Side-chain replacements in a nanobody designed against a DUF4426 protein

The target is a DUF4426 domain-containing protein from Gammaproteobacteria: MALPAFAGGSINSGNYVLHYSAVNSLQIPQAVADSNGIDRAGDTAIVMITLQKPTSDAPLNAVPADVTGSARSLMGERKTLSFKRVENAGSVYALAPVAIEDEQTLTFDLNVRAADGRATIPVQFNQTFYTR

The starting binder is a 118-residue nanobody (VHH): EVQLVESGGGLVQPGGSLRLSCTASGMISGIIAMGWYRQAPGNQRELAATILNDDNTFYADSVKGRFTISRDKNTVYLQMNSLKPEDTAVYYCHLHLKSGPFHFQDYWGQGTQVTVSS

Predicted starting complex, target first:
Amino acid sequence: MALPAFAGGSINSGNYVLHYSAVNSLQIPQAVADSNGIDRAGDTAIVMITLQKPTSDAPLNAVPADVTGSARSLMGERKTLSFKRVENAGSVYALAPVAIEDEQTLTFDLNVRAADGRATIPVQFNQTFYTR
Amino acid sequence: EVQLVESGGGLVQPGGSLRLSCTASGMISGIIAMGWYRQAPGNQRELAATILNDDNTFYADSVKGRFTISRDKNTVYLQMNSLKPEDTAVYYCHLHLKSGPFHFQDYWGQGTQVTVSS
Repeated sequence: MALPAFAGGSINSGNYVLHYSAVNSLQIPQAVADSNGIDRAGDTAIVMITLQKPTSDAPLNAVPADVTGSARSLMGERKTLSFKRVENAGSVYALAPVAIEDEQTLTFDLNVRAADGRATIPVQFNQTFYTR
Repeated sequence: EVQLVESGGGLVQPGGSLRLSCTASGMISGIIAMGWYRQAPGNQRELAATILNDDNTFYADSVKGRFTISRDKNTVYLQMNSLKPEDTAVYYCHLHLKSGPFHFQDYWGQGTQVTVSS
């Protein structure tokens, strides 16, 4: 199966698996954007965080998380990110919009706090964005 | 279509050993975790062991020290030593995939019976 190019990765921390993704908002289907309160625009990217853990009676389940942090440009400009929790079809994740320019590289510095209060996971990654 | 094929179950005496294997086939991309869950008659399905894509492992307390999970690409193994009658159950292979930036999928095998009885 060939998927569209996605920026992202995973971090394992204790029994948590954290998934992060950052994509141009135009790459999100309109129905998905509408369902999640996302405004699709060429100059806007969406940062997504999903936190999961194994449980005794089910496979890896989504864990609600509070996310704080910022995006830095290569020139040092910093933007604070505003994450909101989204629940859709049994999934829980955190989303934040961020303004982007074509071929811009941003470094994300995030803290992901599990809603159950048992983990805080630092996340750092960079991503180059394209507006077209 | 993803398919999971389990093998290695059977009848064994208490104190014995069995090795389960499960191979995932089809269009496999984005493995997050593979594992083994078990269900005894009248009980809910419960975790026995899981292995993440970085090879970190997690075990139910009831099997720690006796069971060892390992993985080689799309195949997961469960080495079960010092088996007890309470380990009798159907063992199900489990696969957790990331199929997109916002999408995850779980797959289950048909199950293989493990019976520990004298």

All structures and effects described here are predicted, and none is measured. Residues are numbered sequentially along each chain, not by an antibody scheme.

The site comprises several target strands and a loop running from Pro54 to Leu60. On the strands, binder Ile32 (CDR1) lies against target Val17 and His19. In CDR2, Leu52 touches target Asn12 and Val17, while Asn53 and Asp54 hydrogen-bond to Asn12. CDR3 sets Phe102 against target Ile28 and Met48, and Phe104 against His19, Thr50 and Gln52. The target loop meets the binder's framework at Tyr37, Leu47 and Trp108. Each step modifies the baseline, the best design so far, and is compared with it.

Step 1 combines F104K and D106E in CDR3. This variant of the baseline is predicted to be a far weaker binder. Phe104 originally spans target His19, Thr50 and Gln52, and Asp106 rests against target Pro59, but the variant cannot be placed reliably on the target. Exchanging a flat ring for a charged chain may remove important packing, although the two replacements are not separated here.

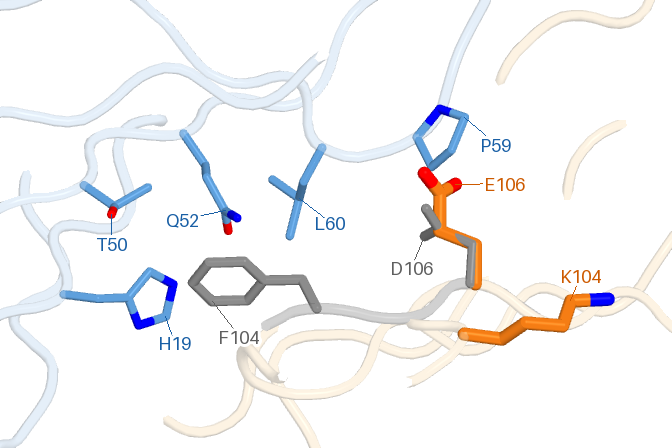
F104K and D106E overlaid on the baseline pose near target His19, Thr50, Gln52 and Pro59, with old side chains gray, new ones orange and target residues blue. The close-ups each come from a single predicted structure, whose polar contacts are dashed; only those that persist from model to model count as bonds in the text.

Step 2 pairs L52E in CDR2 with G100A in CDR3. With both in place, predicted binding is much worse. Leu52 covers target Asn12 and Val17, whereas Gly100 has no consistent partner. The new contacts are uncertain, but a carboxylate would plausibly be a poor neighbor for the nonpolar Val17.

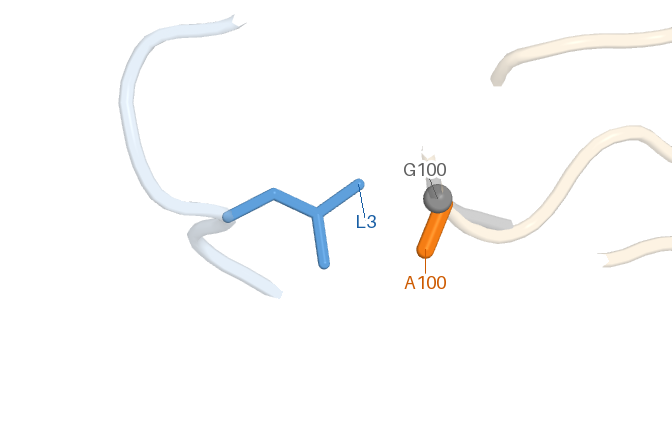
G100A overlaid on the baseline pose, with target Leu3.

In step 3, if D54K and G100M are made, the binder is expected to bind worse. Asp54 both touches and hydrogen-bonds to target Asn12, and no dependable arrangement emerges for the variant. Lysine reverses the charge and lengthens the side chain, while methionine adds bulk where glycine allowed a flexible backbone. Either could account for the decline.

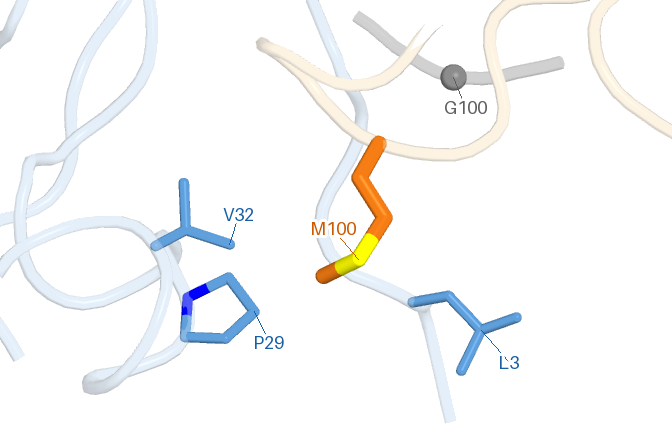
G100M with target Leu3, Pro29 and Val32.

Step 4 introduces A33S, D54E and F58L, giving a variant modelled as a far weaker binder. In the baseline, Ala33 in CDR1 grazes target Leu60, Asp54 bonds to Asn12, and Phe58 in CDR2 lies against Asn15 and Pro54. Added polarity, a longer acid and a lost ring arrive together, and without a reliable bound model their effects cannot be told apart.

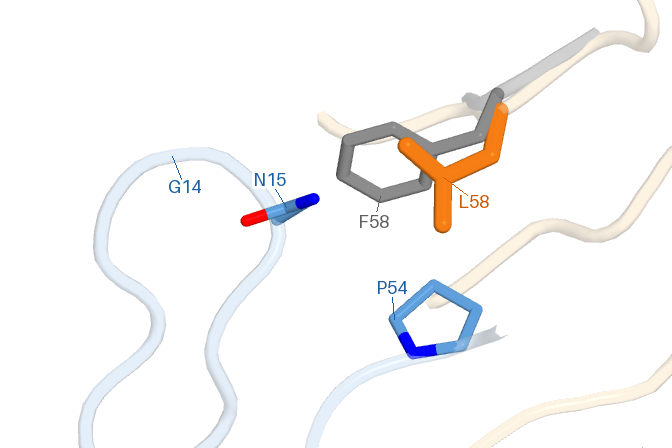
F58L overlaid on the baseline pose, with target Gly14, Asn15 and Pro54.

Step 5 makes L52S alone. With serine in place, computed binding is much worse. Leucine's packing against target Asn12 and Val17 gives way to an ill-defined complex. This single replacement points to position 52 itself, where serine is probably too short and polar to cover the valine.

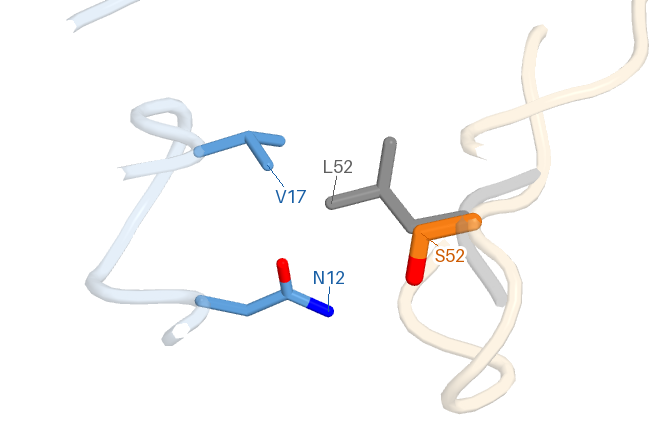
L52S overlaid on the baseline pose, with target Asn12 and Val17.

In step 6, if F104V is made, the binder is predicted to bind far worse. Its position on the target becomes uncertain. Valine is still hydrophobic, so that property alone appears insufficient at position 104. A short, branched side chain probably cannot stretch across target His19, Thr50 and Gln52 as the phenyl ring does.

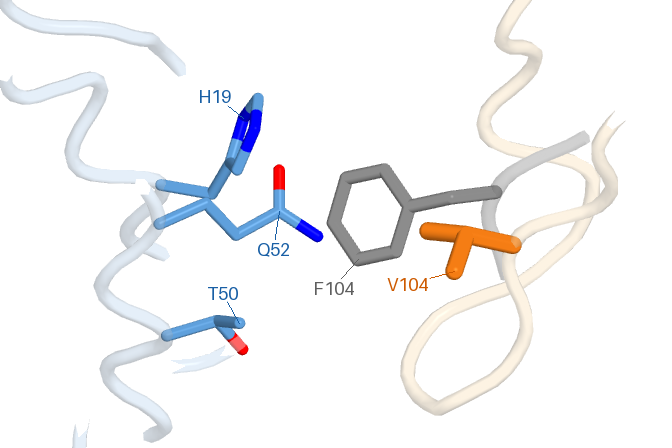
F104V with target His19, Thr50 and Gln52.

Step 7 is L52G, a variant expected to be a much weaker binder than the baseline. Glycine removes the side chain that meets target Asn12 and Val17, and the model finds no convincing fit. Because no charge or polar group is added, lost packing is the simplest explanation shared with the serine and glutamate variants.

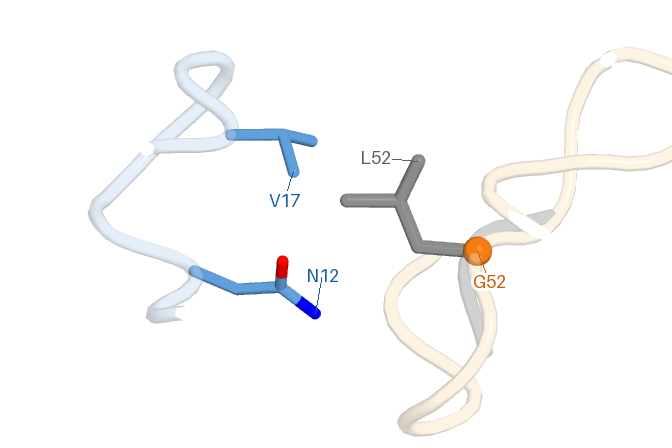
L52G overlaid on the baseline pose, with target Asn12 and Val17.

Step 8 brings together T50E, P101I and F102V. With these in place, modelled binding falls sharply. Beforehand, binder Thr50 brushes target Pro54, Pro101 sits against target Phe6, and Phe102 meets target Ile28 and Met48. Afterwards no contacts can be assigned securely. A new charge beside the target loop, a less constrained CDR3 and a shorter side chain at 102 could all contribute.

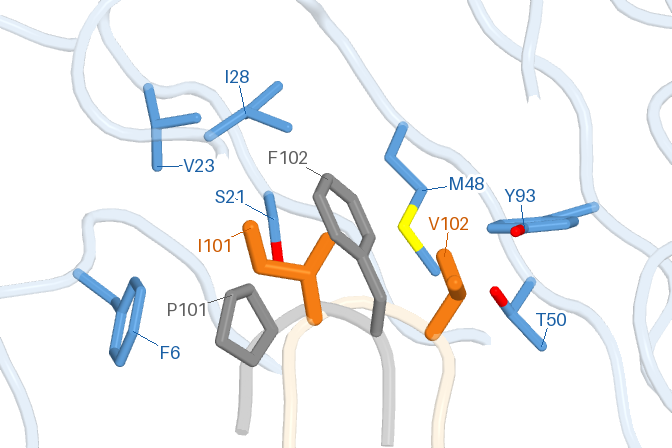
F102V and P101I overlaid on the baseline pose, with target residues including Phe6, Ile28 and Met48.

In step 9, if D54H is made, the binder is expected to bind far worse. Aspartate offers a compact hydrogen-bond acceptor to target Asn12, whereas the histidine variant has no well-defined placement. Histidine can also form hydrogen bonds, so its bulk or geometry may be what suits this part of CDR2 poorly.

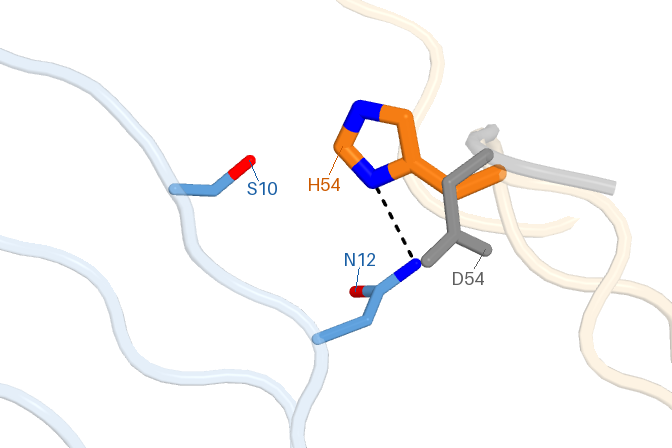
D54H with target Ser10 and Asn12.

Step 10 combines D54E, S99E and F104L, and the variant is predicted to be a far weaker binder. The replacements alter the partner of target Asn12, put an acid where Ser99 skims target Leu3, and remove the ring over target His19, Thr50 and Gln52. The resulting interface is unresolved, and no one replacement can be blamed.

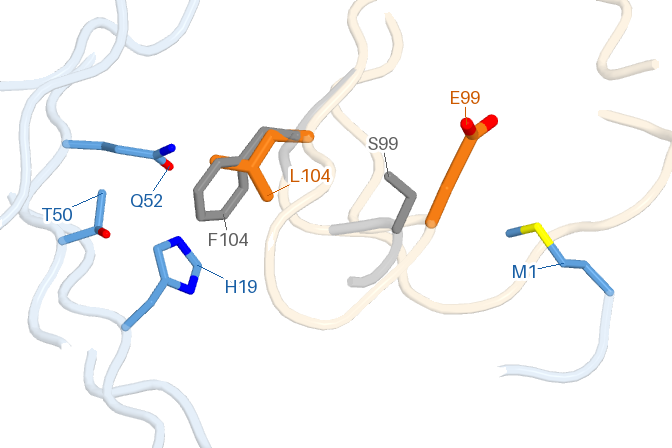
F104L and S99E overlaid on the baseline pose, with target Met1, His19, Thr50 and Gln52.

Step 11 pairs F104L with D106E. With both in place, the binder is computed to bind much worse. Neither the packing around target His19 nor the contact with target Pro59 is reliably recovered. Leucine lacks phenylalanine's flat face, which together with F104V suggests a need for the ring, although the longer acid at 106 may also matter.

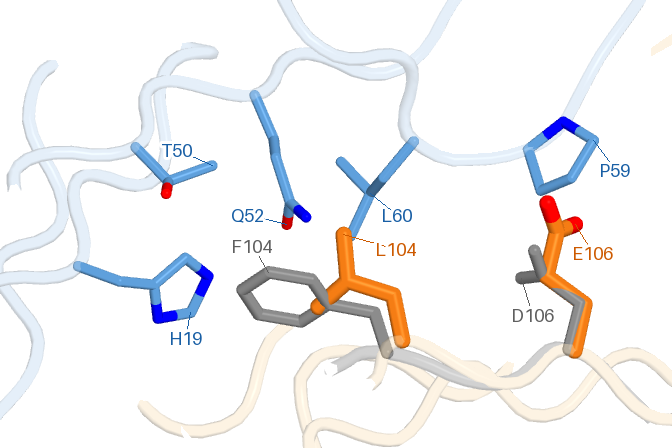
F104L and D106E overlaid on the baseline pose, with target His19, Thr50, Gln52, Pro59 and Leu60.

In step 12, if N53Y is made, the binder is predicted to bind worse. Asn53 hydrogen-bonds to target Asn12, while tyrosine's contacts remain undetermined. A small amide can donate or accept a bond at close range, and the much larger ring probably cannot present its hydroxyl in the same place.

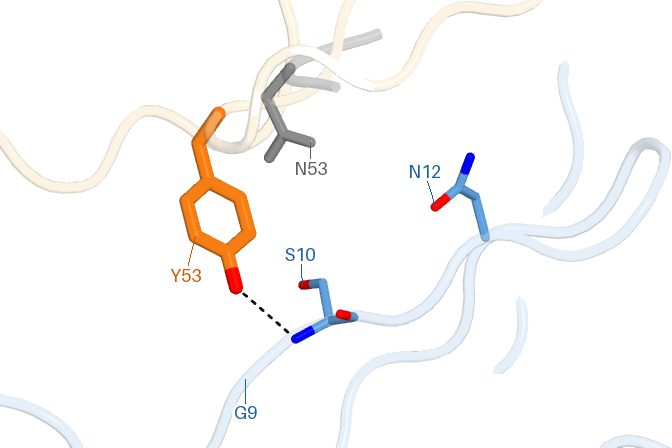
N53Y with target Gly9, Ser10 and Asn12.

Step 13 is D54T, modelled as a much weaker binder than the baseline. The aspartate's bond to target Asn12 has no clear counterpart in the poorly defined complex. Threonine is small, so size alone does not explain the losses at 54. Its branching next to the backbone may disfavor the local loop shape.

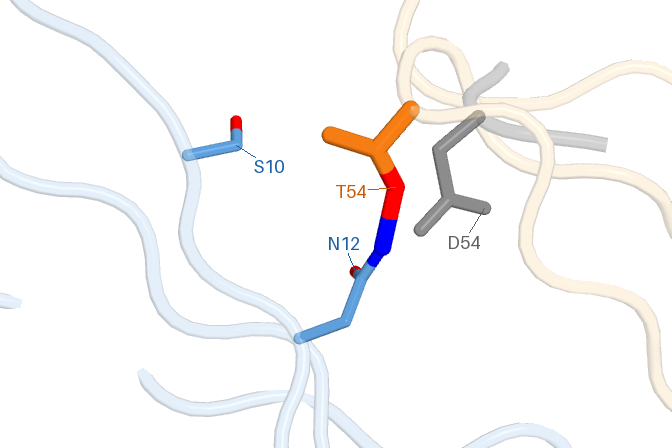
D54T with target Ser10 and Asn12.

Step 14 makes F102V alone. With valine in place, predicted binding is worse. The variant cannot be positioned with confidence, and valine may be too short to reach target Ile28 and Met48 as phenylalanine does. The loss is smaller than in step 8, suggesting that T50E, P101I or both add to the cost there.

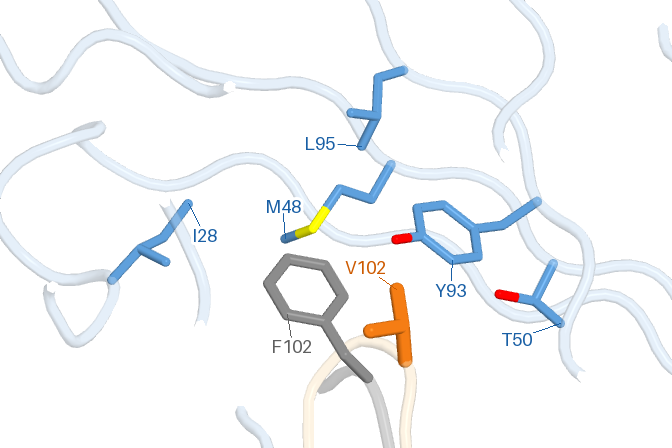
F102V with target Ile28, Met48, Thr50, Tyr93 and Leu95.

In step 15, if F102M is made, the binder is expected to bind far better. Where phenylalanine meets target Ile28 and Met48, methionine lies against His19, Tyr20, Ser21, Met48, Ile49, Thr50 and Tyr93. Its long, flexible chain plausibly settles onto the strands in a way that neither a rigid ring nor a short valine can.

Elsewhere, binder Ile32 and Ala33 gain packing against target Leu60, and Leu52 against Asn15. Binder Asp54 loses its hydrogen bond to Asn12 and Lys98 its contact with His19, so neither interaction appears indispensable. F102M is carried forward as the first change to the baseline.

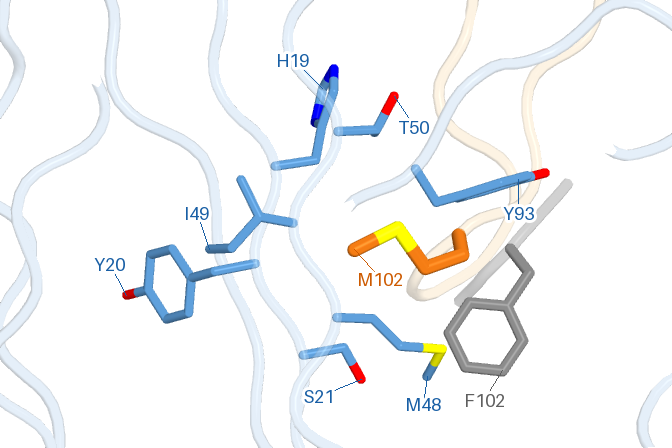
F102M with target His19, Tyr20, Ser21, Met48, Ile49, Thr50 and Tyr93.

Step 16 adds G30N, D55G and F58V. The variant is predicted to be a stronger binder, and all three replacements join the baseline. Binder positions 30 in CDR1 and 55 in CDR2 make no persistent target contact before or after, and Val58 keeps phenylalanine's partners, target Asn15 and Pro54. These contacts do not explain the gain, though they suggest that position 58 can do without a ring.

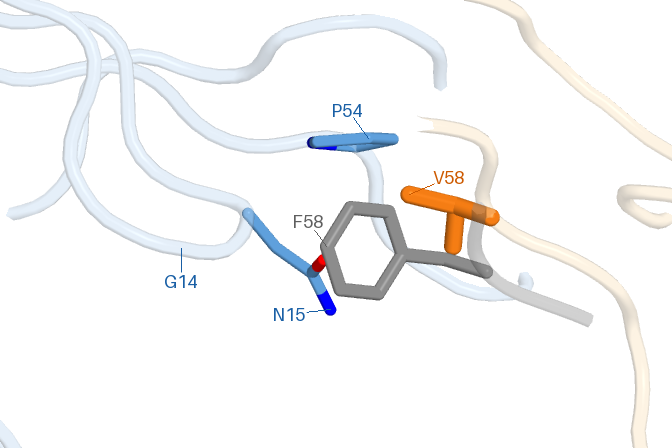
F58V with target Gly14, Asn15 and Pro54.

Step 17 pairs D54G with P101L. With both in place, computed binding is better, and both are kept. Pro101 touches only target Phe6, whereas leucine also reaches the nonpolar Val23 and Met48. Asp54, which in this baseline merely rests against target Asn12, gives way to a glycine that hydrogen-bonds to it through the backbone.

Binder Gly55 also gains a backbone bond to Asn12, Leu52 regains packing against that residue, and Asn53 bonds to target Ser10. Binder Ile32 leaves target Leu60, and the baseline's hydrogen bonds from Asn56 to target Asn15 and from Lys98 to target Ser10 disappear. Glycine may permit a close-fitting turn that histidine and threonine hinder, although those were tested in the starting design. The gain could come from this turn, from leucine's wider packing or from both.

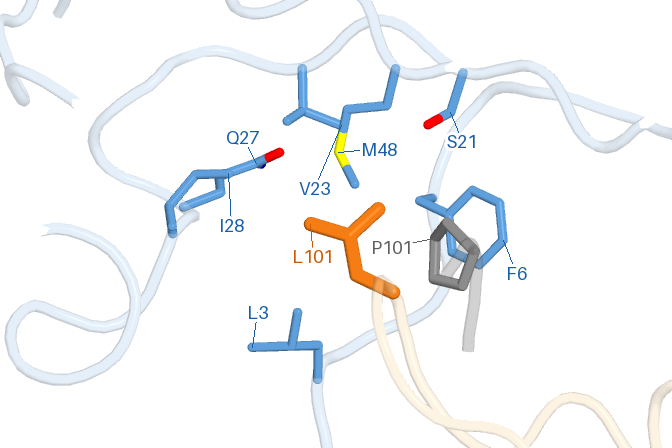
P101L with target residues including Phe6, Val23 and Met48.

In step 18, if A33R and V58D are made, the binder is expected to bind far worse, and the baseline is retained. Ala33 sits against target Leu60, and Val58 against Asn15 and Pro54, but the variant has no trustworthy placement. Both replacements bring charge to largely nonpolar contacts, and arginine adds considerable bulk, so either may be responsible.

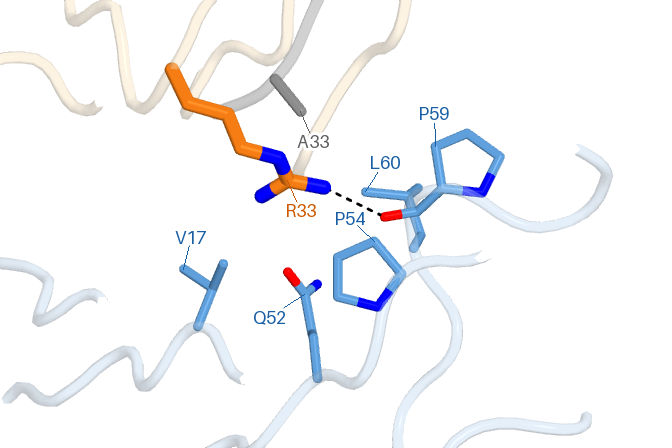
A33R with target Val17, Gln52, Pro54, Pro59 and Leu60.

The best design overall comes from step 17 and carries G30N, D54G, D55G, F58V, P101L and F102M. Its interface is modelled with confidence, and it is predicted to bind far better than the starting nanobody.

Its sequence is: EVQLVESGGGLVQPGGSLRLSCTASGMISNIIAMGWYRQAPGNQRELAATILNGGNTVYADSVKGRFTISRDKNTVYLQMNSLKPEDTAVYYCHLHLKSGLMHFQDYWGQGTQVTVSS

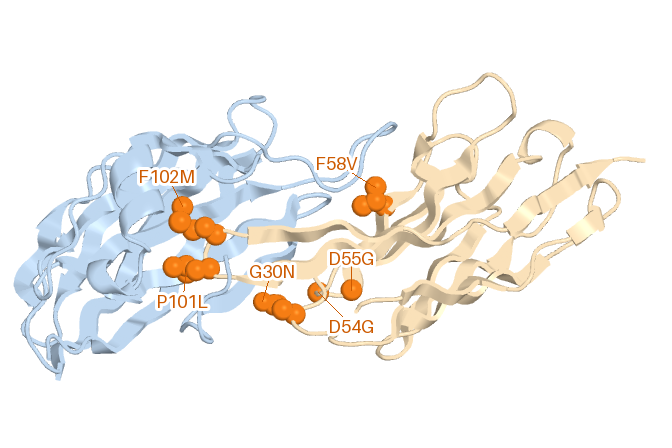
The whole final complex, with the target pale blue, the binder pale orange and side chains that differ from the start as orange spheres.

The predictions favor a CDR3 that presents nonpolar side chains of particular shapes. Methionine at 102 is the only improvement isolated by a single replacement. In the final model it keeps target Met48 and Tyr93 as partners, now touches Val32 and Asn88, and hydrogen-bonds through its backbone to Asn88 and Tyr93. Phenylalanine is preferred at 104, across target His19, Thr50 and Gln52. Leucine at 101 covers target Phe6, Val23 and Met48, though its benefit is seen only together with D54G.

In CDR2, the predictions favor leucine at 52 over target Val17 and asparagine at 53 beside Ser10 and Asn12. Glycines at 54 and 55, which offer their backbones to Asn12, and valine at 58 are supported as parts of combined changes. Binder Tyr37, Leu47, His94, His96 and Trp108 contact the target loop in both the starting and final models, and Ile32 stays on Val17 and His19, but alternatives at these positions are untested.

The predictions argue against small or polar side chains at 52, a bulky ring at 53, histidine or threonine at 54, valine at 102 and loss of the ring at 104. Placing charges at 33 and 58 together is also disfavored.